Substitutions in a minibinder against a YpoC-like domain-containing protein

The target was a YpoC-like domain-containing protein, with this sequence: MERVIEIPREFRCLPFFKESVNSIAYYAEQSFEETIQKTYFIYDIEKQYEPWNEIENSIPVMLNVWKNKHGDIATLFRNRKKQEAEGPMILFAAHLLSIVYWLNEQPVHSLNKIEDFTSELEVQPVNFIERYSFIIKKPNNYHSYIQLAQLYIEIEKLYVKKMITKKKSCSR

The starting design was a minibinder of 67 residues: MPQTLEEAVREGVEAFLRAGPGMPPGAQADLHKAIQRRFRALNPGASQEEVREMMRRVKARYEAALQ

The predicted pose of the binder on its target:
Amino acid sequence: MERVIEIPREFRCLPFFKESVNSIAYYAEQSFEETIQKTYFIYDIEKQYEPWNEIENSIPVMLNVWKNKHGDIATLFRNRKKQEAEGPMILFAAHLLSIVYWLNEQPVHSLNKIEDFTSELEVQPVNFIERYSFIIKKPNNYHSYIQLAQLYIEIEKLYVKKMITKKKSCSR
Amino acid sequence: MPQTLEEAVREGVEAFLRAGPGMPPGAQADLHKAIQRRFRALNPGASQEEVREMMRRVKARYEAALQ
Repeated sequence: MERVIEIPREFRCLPFFKESVNSIAYYAEQSFEETIQKTYFIYDIEKQYEPWNEIENSIPVMLNVWKNKHGDIATLFRNRKKQEAEGPMILFAAHLLSIVYWLNEQPVHSLNKIEDFTSELEVQPVNFIERYSFIIKKPNNYHSYIQLAQLYIEIEKLYVKKMITKKKSCSR
Repeated sequence: MPQTLEEAVREGVEAFLRAGPGMPPGAQADLHKAIQRRFRALNPGASQEEVREMMRRVKARYEAALQ
């Protein structure tokens, strides 16, 4: 059954949503993995299913999709197909932002106040706001891909550290 | 149909037990999604907080059952 959700004003920001795009369509019965391959911020916007409350399940899927696909982006840049790289770069930049917020047990709240909300996050990559801003300003740039890939390595390390700490707390 | 929190929790735990402990993270996420969708369908007035509490109890009881 197809759902159509309206994109809130706080999320109507380039490069993620052009002004002509007012809504996102998705199938609630579709798997989490299939959904994130086609769209982004859907769970942060709708807030019915809350992946930030089960990061042991949600974040590994997000990371695995990146691991399986990022080499294709590198190939596109190597073959000088930077315009074709833009879509995947935007997709995975969006997912990276969701992962960072979910790691802090909350949804992405806004794309137009990203510096304000992100500056308060306890767990994030070093200089994340500056590095992320470069990527989303120039998503079809090879240096943006290099930075995005490095951020995915760093966020995975932060995730592993959090899960180790979380397990020690439960064991006690 | 099930209107109580306890009935939903028992049903959710049984679903996880039936699926087995070796489920990859994606399958676990999808089972959580399905359990929440069913609860909302049977309880259309349910608040988000009620859905969270139901899922928290499902997780806790399932983890206890695996020990």

The site combined helix and loop. On the target, a loop from Ala28 to Ser31 offered backbone groups for hydrogen bonding, as did a second loop from Lys47 to Glu50. Target Phe32, Tyr43 and Tyr49 supplied aromatic surface, while Glu50, Glu54 and Glu56 supplied negative charge. The binder met this site mainly with its second helix, from Pro25 to Arg40, and added Gln48, Arg52 and Lys59 from its third.

All structures and binding changes here were predicted by computation rather than observed. Each design was made from, and compared with, the best one so far, called the working design.

The first design carried Q36V and R52Y, and its predicted affinity for the target worsened. Binder Arg52 had formed a salt bridge with target Glu50, whereas the uncharged tyrosine lay against target Asn53. Binder position 36 only grazed target Gln48 and Tyr49 with either side chain. Among other shifts, binder Arg40 picked up a salt bridge to Glu50, but binder Gln48 lost its hydrogen bonds to the target backbone. Disturbing this polar network probably did the harm, though neither substitution was tested alone.

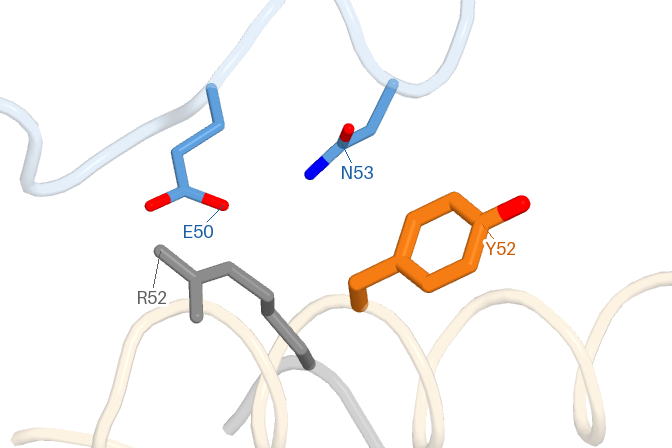
R52Y beside target Glu50 and Asn53, with the old side chain in gray, the new one in orange and target residues in blue. Dashes in these pictures mark polar contacts in a single prediction; a bond that most other predictions lack is treated as absent in the text.

For A29T with Q48S, the computed result was weaker binding. In the second helix, Ala29 had hardly reached the target, while threonine met target Phe32 and Tyr49 and hydrogen-bonded to the backbone of Asn57. In the third helix, however, binder Gln48 had hydrogen-bonded to target Glu50 and to the backbone of target Lys47 and Gln48, and the shorter serine kept none of these bonds. That loss plausibly outweighed whatever threonine added.

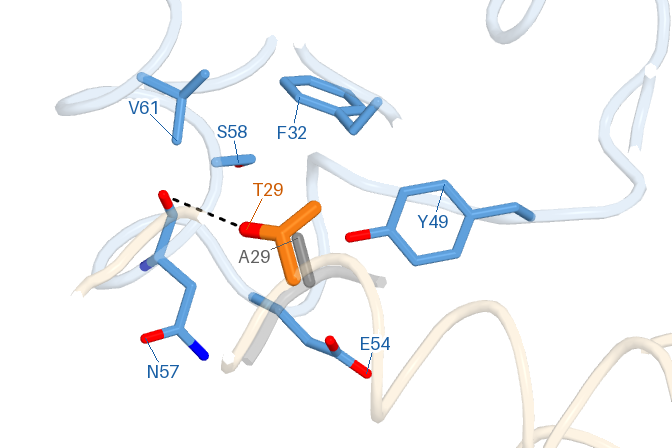
A29T among target Phe32, Tyr49, Glu54, Asn57, Ser58 and Val61.

Against the target, the D30M variant was predicted to perform far worse than the working design. Binder Asp30, in the second helix, had rested on target Ser31 and hydrogen-bonded to the backbone of Phe32. A carboxylate is a good acceptor for a backbone NH, and methionine offers nothing comparable. The variant could not be placed reliably on the target, so this explanation was inferred from the old contacts alone.

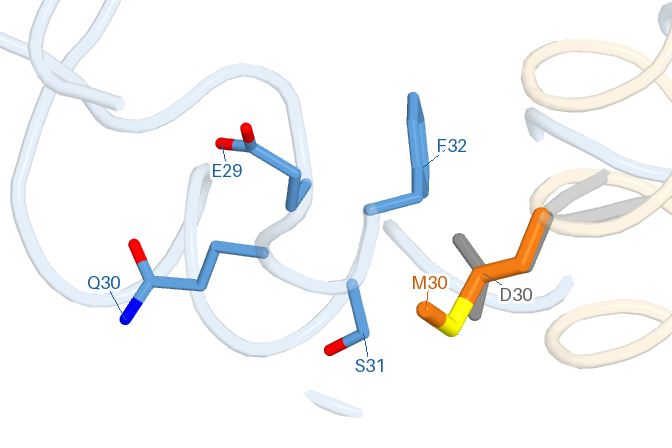
D30M overlaid on the earlier design's pose, with target Glu29, Gln30, Ser31 and Phe32.

The Q48F variant's modelled affinity appeared far lower than that of the working design. Again no dependable binding arrangement emerged. A phenyl ring cannot make the hydrogen bonds that binder Gln48 had made to the target's Lys47 to Glu50 loop, and its bulk may also have fitted poorly against that polar stretch.

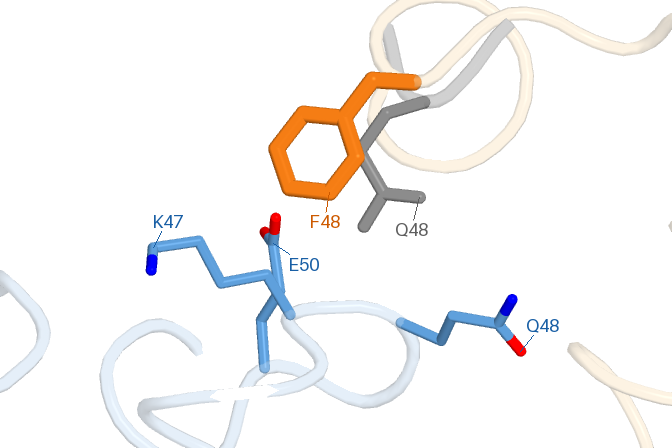
Q48F overlaid on the earlier design's pose, with target Lys47, Gln48 and Glu50.

The H32N variant was predicted to gain affinity for the target. Binder His32, in the second helix, had lain against target Glu54 and hydrogen-bonded to it, and asparagine did both as well. Its small amide is a suitable donor for a carboxylate, but the unchanged contacts did not explain the gain. H32N was carried into the working design.

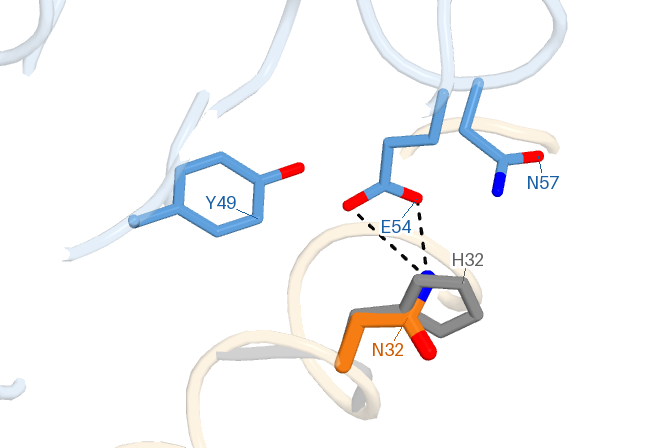
H32N with target Tyr49, Glu54 and Asn57.

According to the prediction, the K33R variant bound the target worse than the working design. Binder Lys33, in the second helix, had hydrogen-bonded to target Tyr43 and the backbone of Gln30 while lying against Tyr43 and Tyr49. Arginine kept the Gln30 and Tyr49 contacts and added a bond to the backbone of target Ala28 and packing against Phe32, but it let go of Tyr43. The broader guanidinium group thus changed partners, apparently at a net cost in this setting.

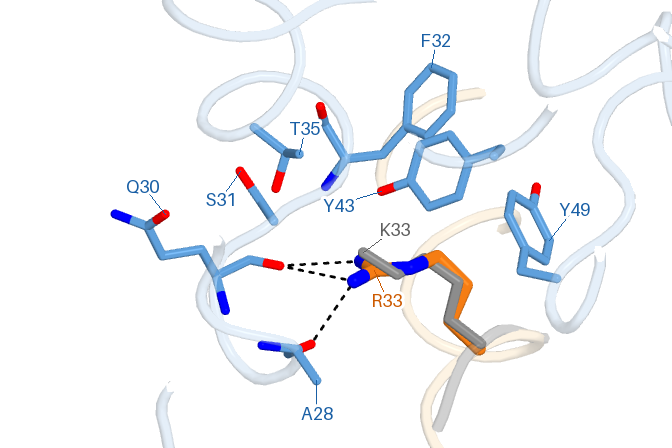
K33R with target Ala28, Gln30, Ser31, Phe32, Thr35, Tyr43 and Tyr49.

The next design paired Q28V with K33R, and predicted affinity improved. Binder Arg33 made the same contacts as in the previous design, so the difference between the two lay with Val28, further back along the same helix. Both glutamine and valine sat against target Asn57. A compact, less flexible side chain may have covered that spot at lower cost, although the contacts did not show why. Both substitutions entered the working design, and valine was never tested with the original lysine.

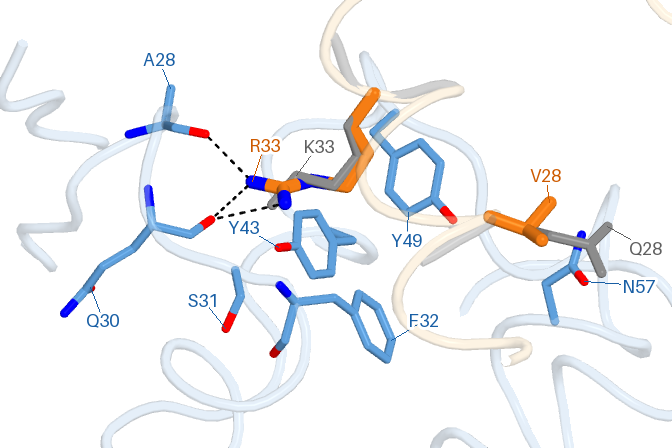
Q28V and K33R with target Ala28, Gln30, Ser31, Phe32, Tyr43, Tyr49 and Asn57.

For R40P, the computation gave far weaker binding. Binder Arg40 had leaned on target Gln48 and hydrogen-bonded to its backbone, and the proline variant had no trustworthy placement. Proline cannot donate that bond, and it tends to break helices, so it may have both removed a contact and distorted the second helix.

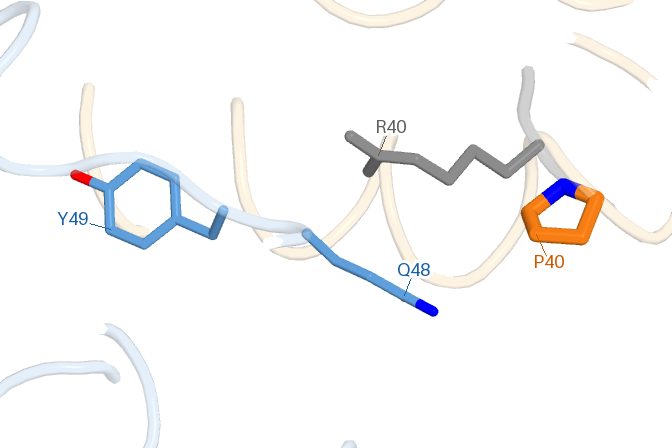
R40P with target Gln48 and Tyr49.

Against the target, the N32Y variant performed worse than the working design in the prediction. Tyrosine still touched target Glu54 but lacked the hydrogen bond made by binder Asn32, and binder Arg37 lost its packing against target Glu29. The large ring may have been awkward to accommodate, as it found no new partner in exchange for the bond.

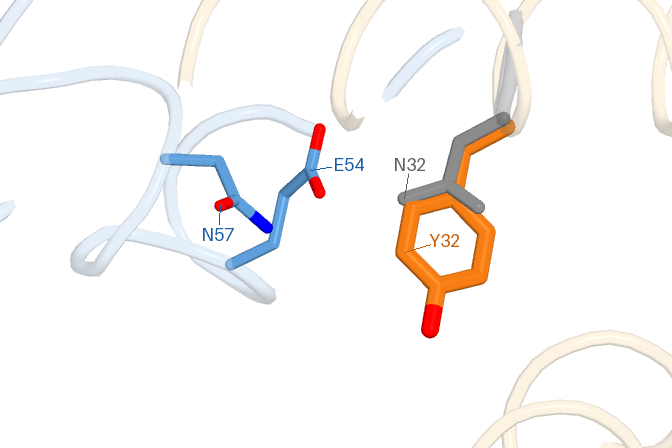
N32Y with target Glu54 and Asn57.

With D30F and R40N together, computed affinity appeared far lower than that of the working design. No reliable complex was obtained. Phenylalanine could not replace the bond from binder Asp30 to the backbone of target Phe32, and asparagine was probably too short to reach the backbone of target Gln48 as Arg40 had. The loss could not be divided between the two.

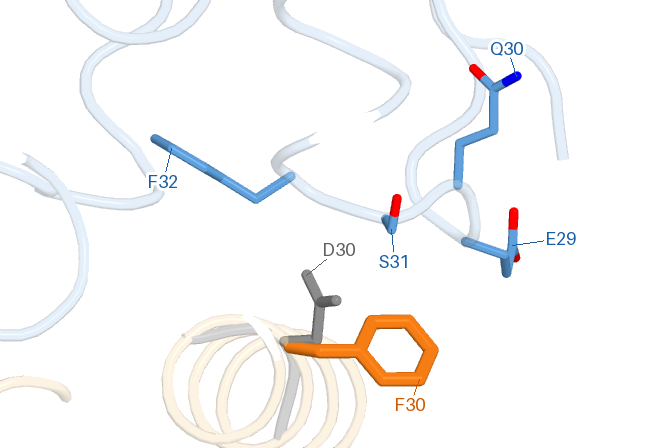
D30F overlaid on the earlier design's pose, with target Glu29, Gln30, Ser31 and Phe32.

The D30S variant was predicted to lose a great deal of affinity. It too lacked a credible position on the target. Serine is small and polar, so excess bulk could not account for every loss at binder position 30. More likely, the contact with target Ser31 and the Phe32 backbone depended on the particular reach and charge of aspartate.

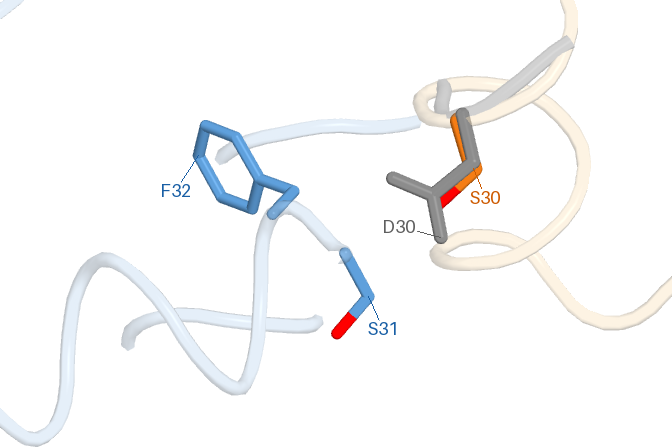
D30S overlaid on the earlier design's pose, with target Ser31 and Phe32.

According to the prediction, the R40H variant bound far worse than the working design. Histidine still lay against target Gln48, but the hydrogen bond to its backbone was gone. Elsewhere, binder Arg33 gained contact with target Tyr43 and binder Arg37 lost contact with target Glu29. Taken with the proline and asparagine designs, this suggested that position 40 needed the length and hydrogen-bond donors of arginine, and perhaps its charge.

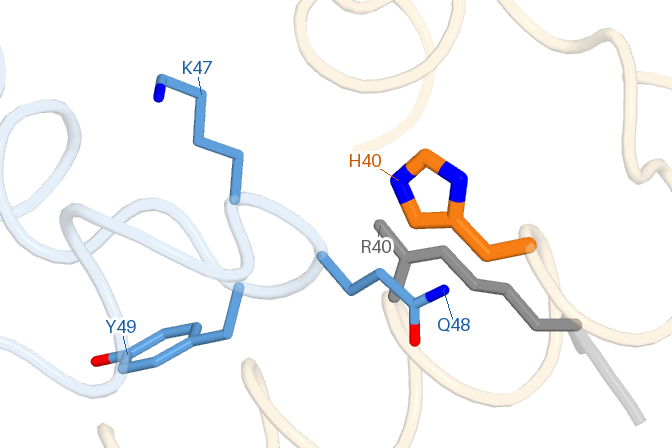
R40H with target Lys47, Gln48 and Tyr49.

N32I came next, and predicted affinity was roughly maintained. Binder Asn32 had bonded to target Glu54, whereas isoleucine settled against target Tyr49. The salt bridge from binder Lys59 to target Glu56 also disappeared. Nonpolar contact with the aromatic ring may have offset the polar losses. The working design kept Asn32.

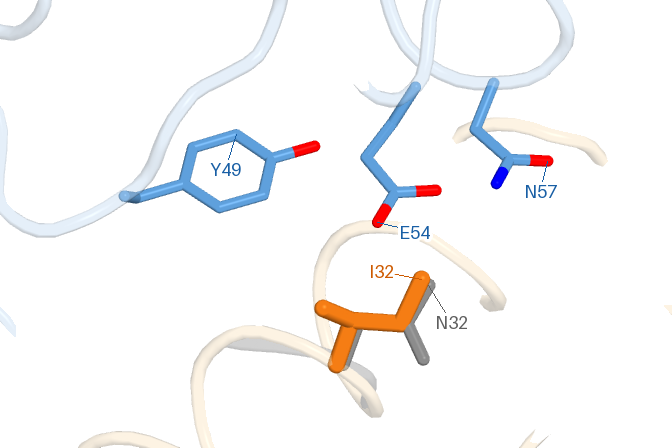
N32I with target Tyr49, Glu54 and Asn57.

For A29I, the computed result was tighter binding. Binder Ala29 had only brushed target Tyr49, Glu54 and Asn57, while isoleucine fitted against Phe32, Tyr49, Asn57 and Ser58. The larger hydrophobic side chain seemed to fill space beside the two aromatic rings. This apparently outweighed the loss of packing between binder Pro25 and target Pro60, and between binder Asn32 and target Glu54. A29I joined the working design.

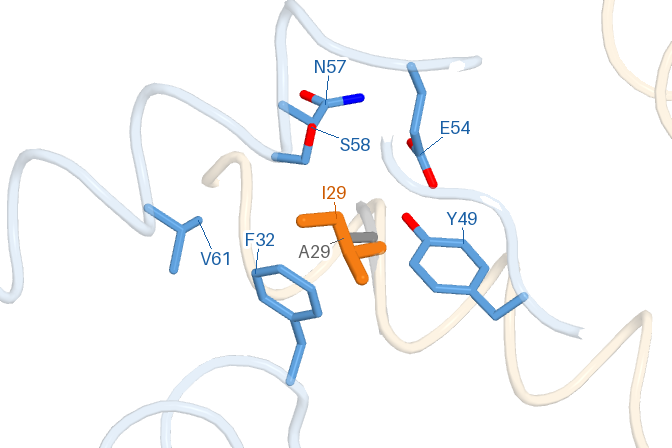
A29I among target Phe32, Tyr49, Glu54, Asn57, Ser58 and Val61.

Against the target, the variant with Q36F and Q48L was modelled as performing worse than the working design. Binder Phe36 made real contact with target Gln48 and Tyr49, which glutamine had scarcely reached. Binder Leu48, however, gave up the hydrogen bonds to the target loop and only skimmed it. Among other changes, the bond from binder Arg40 moved from the backbone of target Gln48 to its side chain. The two substitutions were not separated, but the result fitted the earlier signs that binder position 48 needed its amide.

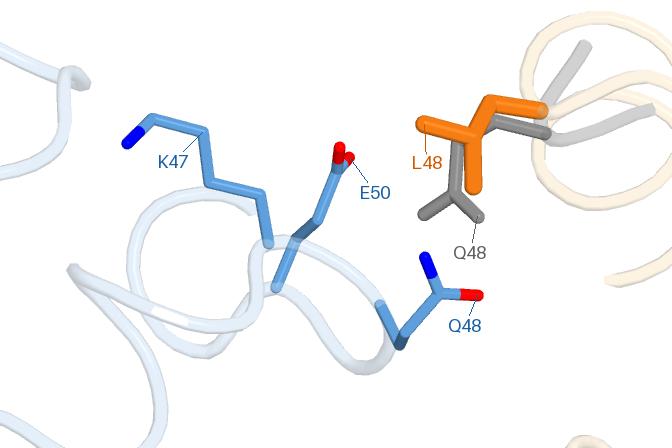
Q48L with target Lys47, Gln48 and Glu50.

The N32S variant's predicted affinity seemed about the same as that of the working design. Binder Asn32 had hydrogen-bonded to target Glu54, which the shorter serine hardly touched. As with isoleucine, losing this bond cost little, so it was probably not a main support of the interface. Asn32 was retained.

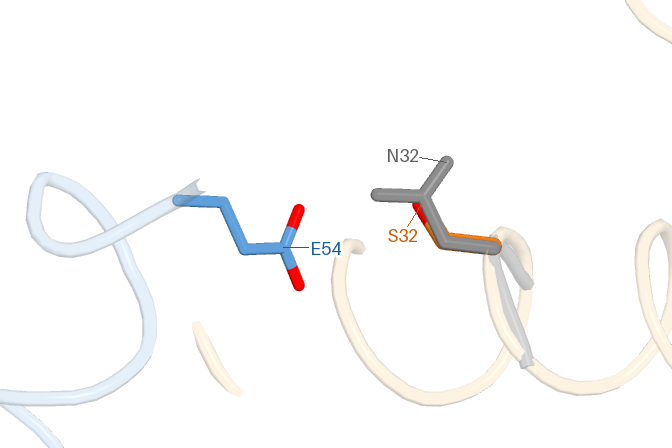
N32S with target Glu54.

The best design overall carried Q28V, A29I, H32N and K33R. It had a confidently modelled interface and was predicted to bind far better than the starting design.

Its sequence was: MPQTLEEAVREGVEAFLRAGPGMPPGAVIDLNRAIQRRFRALNPGASQEEVREMMRRVKARYEAALQ

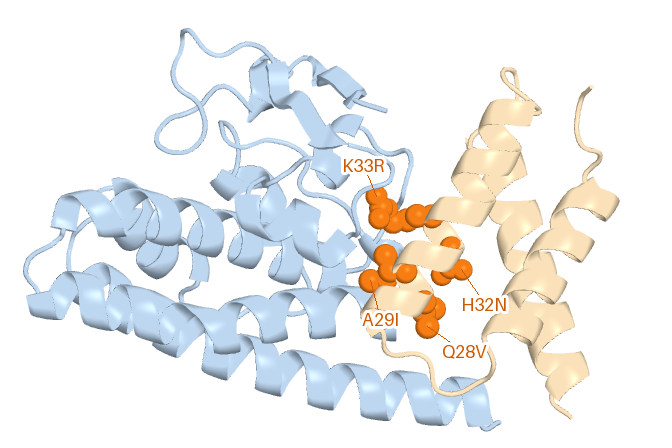
The whole final complex, with the target in pale blue, the binder in pale orange and the side chains that differ from the start as orange spheres.

For this target, the predictions favored a binder that held the exposed backbone with polar side chains of the proper length. These were binder Asp30 at target Phe32, binder Arg40 at target Gln48, and binder Gln48 along the target's Lys47 to Glu50 loop. Every design that replaced one of them was predicted to bind worse, often by a wide margin. The best design also bonded to the backbone of the target's Ala28 loop through Arg33 and Arg37, and kept salt bridges from Arg52 and Lys59 to target Glu50 and Glu56, although Arg37, Arg52 and Lys59 were never varied alone.

Around these anchors, the predictions favored branched hydrophobic residues, with isoleucine at binder position 29 against target Phe32 and Tyr49, and valine at 28 against target Asn57. Arginine at 33 was favored only in the company of that valine. Binder position 32 was more tolerant, with isoleucine and serine each about matching asparagine, while histidine and tyrosine fared worse. The changes to avoid, by these predictions, were a ring at position 32, proline or a shorter side chain at 40, and any exchange of the anchoring hydrogen bonds for nonpolar bulk.